User: A phenylalanine near the target's N terminus stands out at this site, with both a helix and a strand of my 73-residue minibinder gathered around it. The target is glucosamine-6-phosphate deaminase 1 from Treponema sp., possibly just one domain of it.

Target: MDVSFGGIGINGHIAFNEPPEEGEAISDEAFGQLPSRTLSLTRETRTINAVTAANGYIDYIPRRCVTVGMREILSAKKVRFYMNRMWQKGIVRKIALGPVTRFAPASFFQTHPDALLTIASYVAEPPLGRLR

Starting binder: PLRIRIPDDDPDVLKRFMSDEEIEEFKRRQREREDSGDGASVEIIVVSPSNFEDVVREQREEHKDDDTLFLDF

Co-folded model of the target and the binder:
């Protein structure tokens, strides 16, 4: 692939590569090599998709899906991520400024040789405004 | 290396994006990556709401003839 284009989920997922549960036996390195696969969507992903795409009808959102894997996304010659949704304010600092971690899957863009993250300025602001 | 670009008409957006503590931790991690030579090249651009769609459209047009993987976009 020449380019991977995409948005970022409320928990930092790209495509539907959901962060693992805290007790799951997977390393950060292994997470970045995950193939395309079937998996269960997290509750937070189903909830935000219900809000954004189904007027709150969460039972409309599938519990399982097929996702393109982390390995395939990150193997593209270029990575181009976009954030322009207000609810992305909660995750942007973790993926852009925090450590590379499986608990924020988009943070793996930090390791890519040609990555660009485009952020609307209101997404860059803290989610609760200035704190004291 | 990681670079952050901000719009000329909103120069204070960086202060809203990064606290002083976040800036220091970021600098520490960048020094570690440079010492390891990891080969990453990452840019973050912050754009005004009025320019966002045009910026994204231009990026898509730049790659219109490329093999493109469209994610959850």
């Amino acid at each position: 692939m020449d380019v991977s284009f995409g948005g970022i989920g409320i928990n930092g997922h790209i495509a539907f590569n959901e962060p693992p549960e805290e007790g799951e036996a997977i390393s950060d390195e292994a997470f970045g090599q995950l193939p395309s696969r079937t998996l269960s969507l997290t509750r937070e992903t189903r909830t935000i998709n219900a809000v954004t795409a189904a007027n709150g009808y969460i039972d409309y959102i599938p519990r399982r899906c097929v996702t393109v894997g982390m390995r395939e996304i990150l193997s593209a010659k270029k990575v181009r991520f976009y954030m322009n949704r207000m609810w992305q304010k909660g995750i942007v600092r973790k993926i852009a400024l925090g450590p590379v971690t499986r608990f924020a899957p988009a943070s793996f863009f930090q390791t890519h040789p040609d990555a660009l993250l485009t952020i609307a300025s209101y997404v860059a602001e803290p989610p609760l405004g200035r704190l004291r | 290396p990681l670079r952050i670009r901000i719009p000329d008409d909103d120069p204070d957006v960086l202060k809203r994006f990064m606290s002083d503590e976040e800036i220091e931790e970021f600098k520490r991690r960048q020094r570690e990556r440079e010492d390891s030579g990891d080969g990453a090249s990452v840019e973050i651009i912050v754009v005004s709401p009025s320019n966002f769609e045009d910026v994204v459209r231009e990026q898509r047009e730049e790659h219109k003839d490329d093999d493109t993987l469209f994610l959850d976009f």

How do they fit together?

Advisor: That residue is target Phe5. Binder strand 3 pairs with its backbone, strand 2 pairs with the target strand around Leu117, and helices 1 and 2 lean on target Leu97. All structures and binding outcomes here are computer predictions, not measurements. Each variant makes substitutions in the incumbent, the best binder so far, and is compared with it.

User: Binder Phe52, in helix 3, touches target Met83, Asn84 and Thr118 through Ala120. Does p.Phe52Met reduce affinity?

Advisor: No, predicted affinity stays about the same, and the incumbent stands. Methionine keeps those contacts except Met83, so a flexible hydrophobic chain seems able to replace the ring.

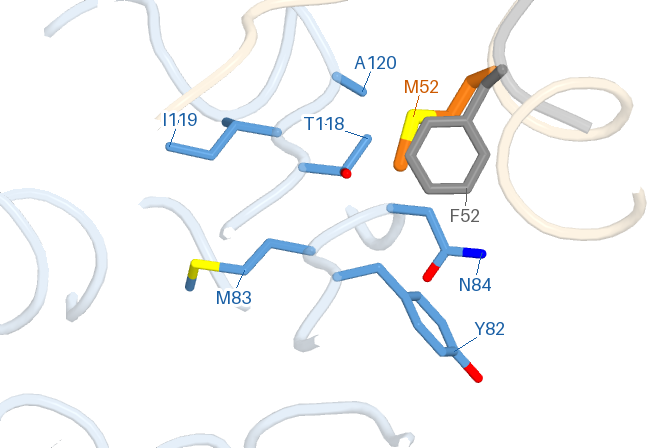
Binder p.Phe52Met near target Met83, Asn84 and Thr118, with the old side chain gray, the new one orange and target residues blue. Each close-up shows one of several predicted models, with close polar atoms joined by dashes; the description keeps to bonds found in a majority of the models.

User: Binder Glu43, in strand 2, pairs with the backbone of target Ala115 and Leu117 and touches Leu116, while loop Ser48 grazes target Ser121. Is complex formation favoured or disfavoured by p.Glu43Asp/p.Ser48Asn?

Advisor: Disfavoured, in the prediction. Neither new residue holds a lasting contact. Aspartate is shorter and a poorer strand former, which may disturb the pairing, but the two effects are not separated.

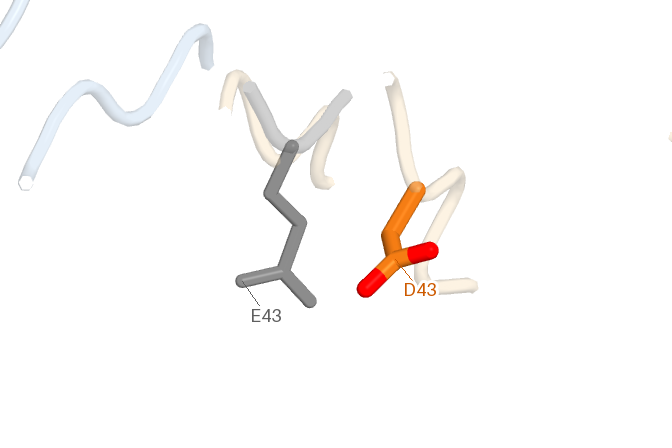
Binder p.Glu43Asp, with the old binder overlaid on the new pose and no target residue near enough to draw.

User: Binder Arg29, in helix 2, hydrogen-bonds to the backbone of target Leu97 and touches Gly98. Binder Gln59, in helix 3, hydrogen-bonds to target Thr118. Is p.Arg29Tyr/p.Gln59Lys an upgrade or a downgrade?

Advisor: A large predicted downgrade. The binder cannot be placed reliably, so its new contacts are unknown. Losing either hydrogen bond might contribute.

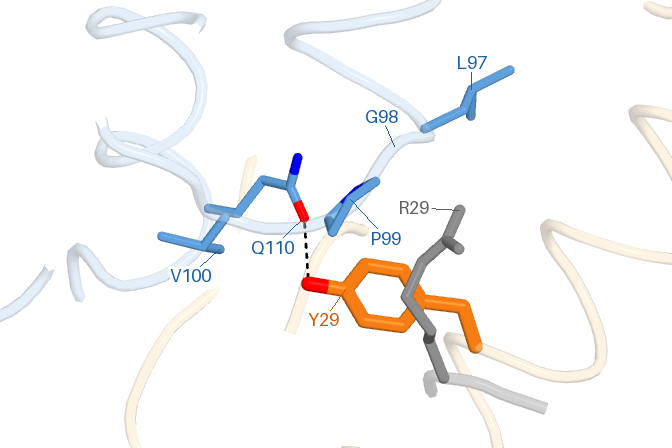
Binder p.Arg29Tyr with target Leu97, Gly98 and Gln110.

User: Should I prioritize p.Gln59Phe/p.Asp72Glu? It replaces that same partner of target Thr118, plus binder loop Asp72, which skims the target around Gly7 and Ala15.

Advisor: No, deprioritize it; predicted binding falls sharply. Phe59 meets target Val3, Phe5 and Arg80, the pose shifts, and binder Ser41 loses its backbone bonds to target His112 and Ala115. A bulky ring unable to hydrogen-bond may suit this spot poorly, though Glu72 could share the blame.

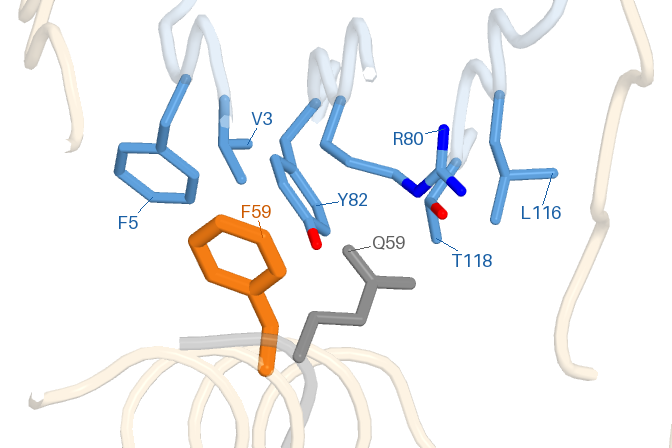
Binder p.Gln59Phe among target Val3, Phe5, Arg80 and Thr118.

User: Binder Leu71, in strand 3, pairs with target Phe5 and also touches Gly6, Ala15 and Ile73. Does p.Leu71Tyr tighten or loosen the modelled complex?

Advisor: Neither; it is about unchanged, so leucine stays. Tyrosine additionally reaches target Ile14 and Phe81, while binder Ile44 loses target Ala96 and Phe109. There appears to be room for a ring, without a net benefit here.

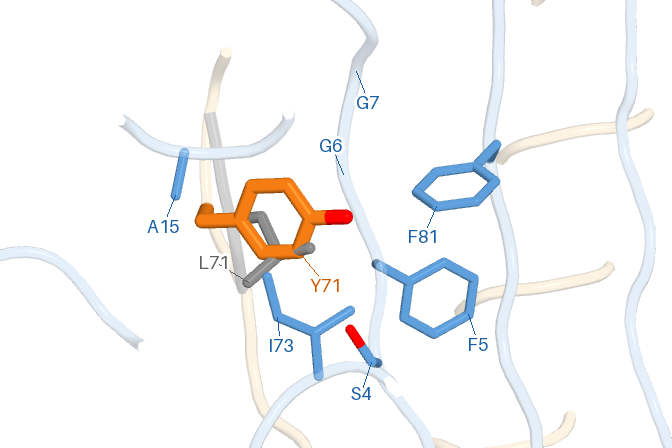
Binder p.Leu71Tyr beside target Phe5, Ala15, Ile73 and Phe81.

User: Binder Val46, in strand 2, rests against target Ser121. Does p.Val46Ile reduce affinity?

Advisor: No, it raises predicted affinity, and this variant becomes the incumbent. Isoleucine keeps Ser121 and adds target Ala124. Its extra carbon probably fills a small gap while preserving the beta branching that suits a strand.

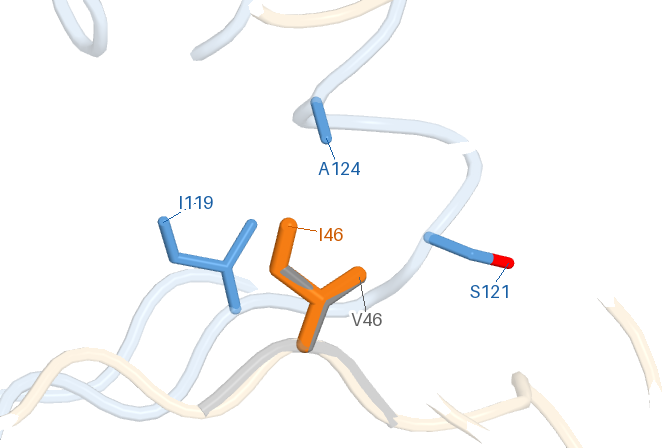
Binder p.Val46Ile beside target Ile119, Ser121 and Ala124.

User: Binder loop Ala40 touches target Thr111, and binder Leu71 still lies against target Phe5, Gly6, Ala15 and Ile73. Does p.Ala40His/p.Leu71Phe favour or disfavour complex formation?

Advisor: The model favours it, and both substitutions join Ile46 in the incumbent. His40 rests on target Pro113. Phe71 adds target Ile14 and Phe81, plus a backbone bond to Gly7. This largely nonpolar pocket may prefer a ring without tyrosine's hydroxyl, but the gain could equally come from His40.

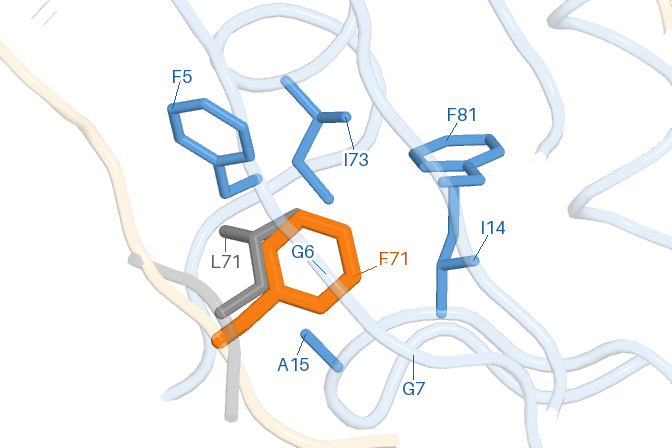
Binder p.Leu71Phe among target Phe5, Gly7, Ile14, Ile73 and Phe81.

User: Binder Phe26, in helix 2, now only brushes target Leu97. Is p.Phe26Leu an upgrade or a downgrade?

Advisor: A large downgrade in predicted binding. Leucine makes no persistent target contact. So faint a loss hardly explains the drop; perhaps the ring supports the binder's own fold.

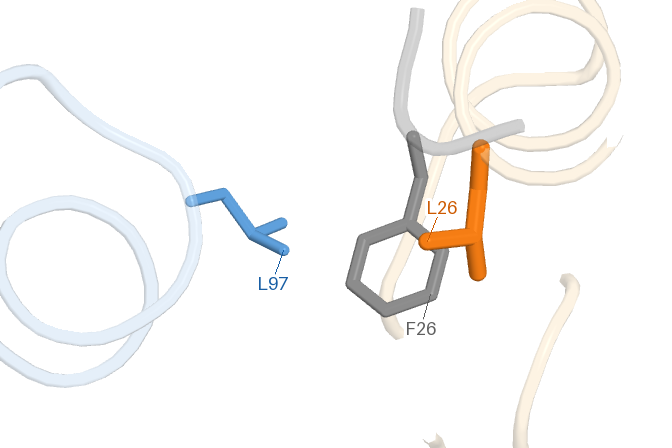
Binder p.Phe26Leu near target Leu97.

User: In the binder's loops, His40 rests on target Pro113 and Asp72 grazes target Gly7. Should I prioritize p.His40Gly/p.Asp72Asn?

Advisor: No, deprioritize it; computed binding falls. Gly40 only skims target Gln110 through His112, and Asn72 skims target Ala15 and Tyr82. Glycine gives up the proline contact and may make the loop too mobile, although its effect is not isolated.

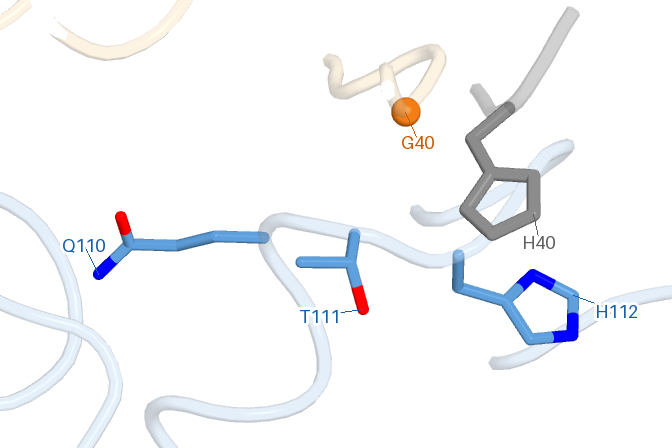
Binder p.His40Gly near target Gln110, Thr111 and His112, with the old binder overlaid on the new pose.

User: Binder Ser19, in the loop between helices 1 and 2, just reaches target Leu131. Does p.Ser19Pro tighten or loosen the complex?

Advisor: It greatly loosens the modelled complex. Proline finds no stable partner, binder Arg33 loses its bond to target Gln110, and binder Ile44 leaves target Phe109. These distant changes suggest that proline's restricted backbone alters how the helices sit.

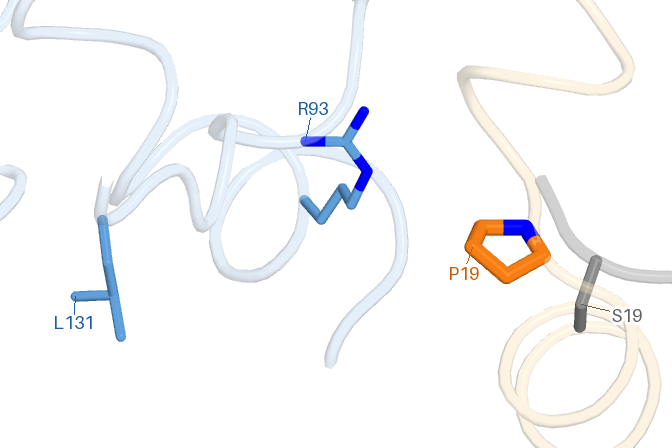
Binder p.Ser19Pro near target Arg93 and Leu131.

User: Binder Thr68, in strand 3, touches target Val3 and Phe5, and the terminal Phe73 touches target Gly7, Ile8 and Trp87. Does p.Thr68Ala/p.Phe73Leu reduce affinity?

Advisor: No, expected affinity is much as before, and the incumbent stays. Ala68 keeps target Phe5, and Leu73 keeps the ring's partners. Smaller side chains seem adequate here, at least together.

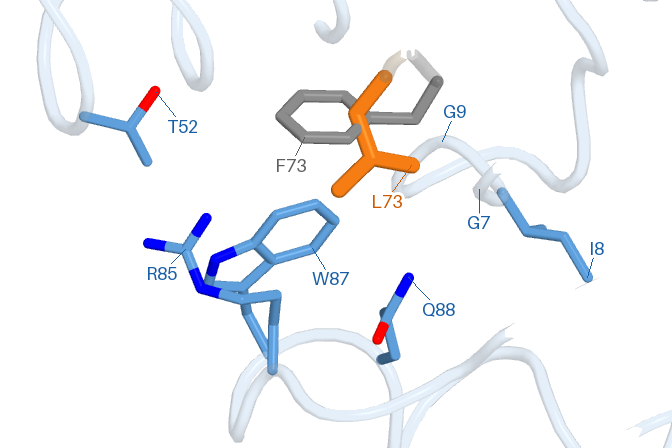
Binder p.Phe73Leu beside target Gly7, Ile8 and Trp87.

User: Binder Phe52 now lies against target Tyr82 through Asn84 and Thr118 through Ala120. Is complex formation favoured or disfavoured by p.Phe52Tyr?

Advisor: Disfavoured, according to the model. The ring loses target Tyr82 but keeps the rest. Since methionine is tolerated in the starting binder, the likely trouble is accommodating a polar hydroxyl in a snug site.

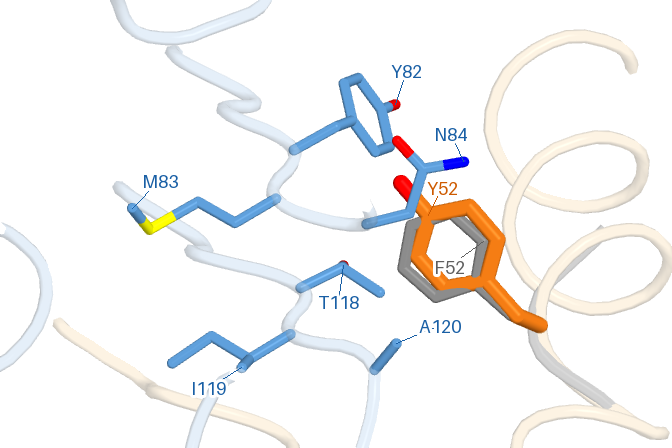
Binder p.Phe52Tyr among target Tyr82, Met83, Asn84 and Thr118.

User: Binder loop Asp66 sits against target Asp2, another negative charge. Is p.Asp66Glu an upgrade or a downgrade?

Advisor: Neither; it is a predicted sideways move and is not kept. Glutamate reaches target Val3 and forms a salt bridge with Lys78, yet remains near Asp2. The bridge may be worth little because water competes for such charges.

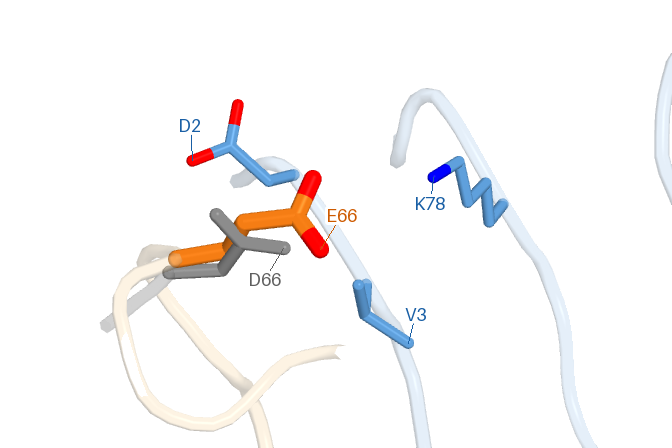
Binder p.Asp66Glu with target Asp2, Val3 and Lys78.

User: Binder Ile45, in strand 2, pairs with target Leu117 and Ile119 and touches Leu116 and Thr118. Binder loop Asp67 touches target Met1 and makes backbone bonds to Val3 and the like-charged Asp2. Should I prioritize p.Ile45Phe/p.Asp67Arg?

Advisor: No, deprioritize it; predicted binding drops steeply. The backbone bonds survive and Arg67 gains a salt bridge to target Asp2, but Phe45 loses target Leu116. A poorly fitting ring may outweigh the better charge match, though either substitution could be responsible.

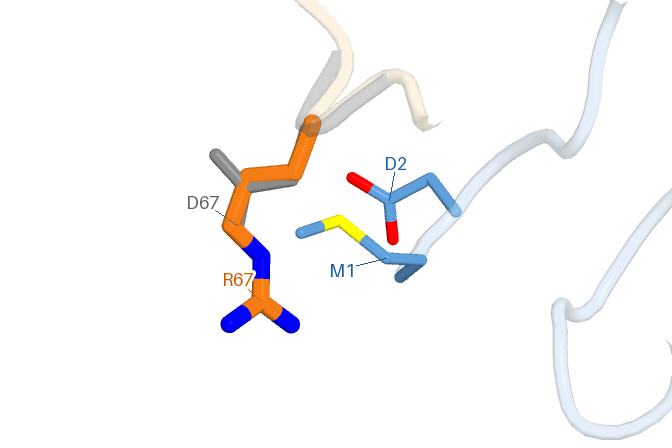
Binder p.Asp67Arg beside target Met1 and Asp2.

User: Binder Arg29 still bonds to the backbone of target Leu97, and Glu62 in helix 3 grazes target Lys78. Does p.Arg29Lys/p.Glu62Asp tighten or loosen the complex?

Advisor: Neither; the modelled complex is about as tight, and the incumbent remains. Lys29 only brushes target Leu97, Gly98 and Gln110, and Asp62 has no regular partner. The arginine's hydrogen bond appears dispensable, at least when the positive charge stays.

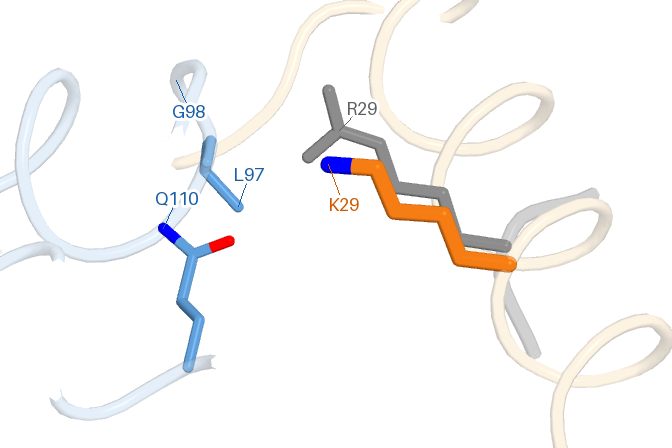
Binder p.Arg29Lys near target Leu97, Gly98 and Gln110.

User: Binder Arg33, in helix 2, bonds to the backbone of target Gln110. Binder Leu69, in strand 3, pairs with target Val3 and Phe5 and touches Met1, Val68, Glu72 and Ile73. Does p.Arg33Glu/p.Leu69Thr reduce affinity?

Advisor: Yes, it greatly reduces predicted affinity. Glu33 holds no contact, and Thr69 keeps the pairing but loses target Glu72 and Ile73. Both the charge reversal and the smaller hydrophobic surface are plausible causes.

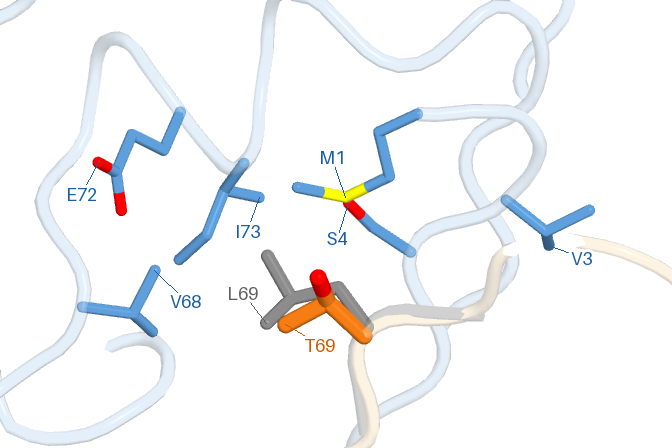
Binder p.Leu69Thr among target Met1, Val68, Glu72 and Ile73.

User: Which design is best overall, and what does this target want?

Advisor: The best carries p.Ala40His/p.Val46Ile/p.Leu71Phe. It is predicted to bind far better than the start, with a confidently modelled interface.

Final binder: PLRIRIPDDDPDVLKRFMSDEEIEEFKRRQREREDSGDGHSVEIIIVSPSNFEDVVREQREEHKDDDTLFFDF

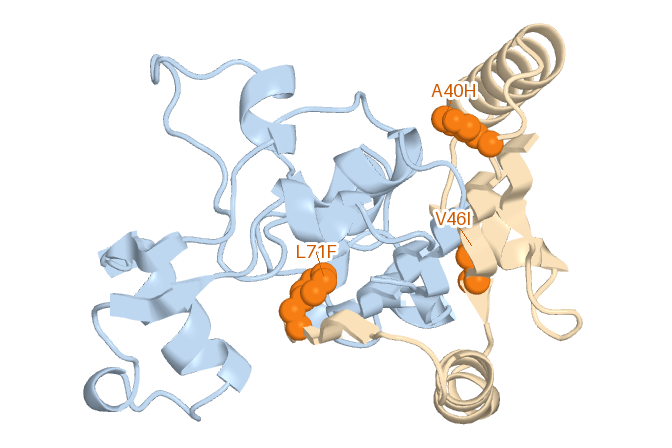
The final complex, with the target pale blue, the binder pale orange and the side chains changed from the start as orange spheres.

The predictions favour a binder that pairs backbones with two target stretches, Asp2 to Gly7 and Pro113 to Ser121, and covers the neighbouring surface with fitted hydrophobic side chains. On the binder, that means isoleucine at 46, the only gain isolated, and phenylalanine or methionine rather than tyrosine at 52. Phe71 in the pocket by target Ile14 and Phe81 is favoured together with His40 against target Pro113. Binder Phe17 also lies against the target helix around Leu97, but is untested.

Paired substitutions suggest, less firmly, keeping the binder's long Glu43, aliphatic Ile45 and Leu69, and hydrogen-bonding Arg33 and Gln59. Binder positions 66, 68 and 73 tolerate modest changes, and neither variant with a new salt bridge improves predicted binding. The predictions also argue against proline at 19 and leucine at 26, even though the original residues there scarcely reach the target.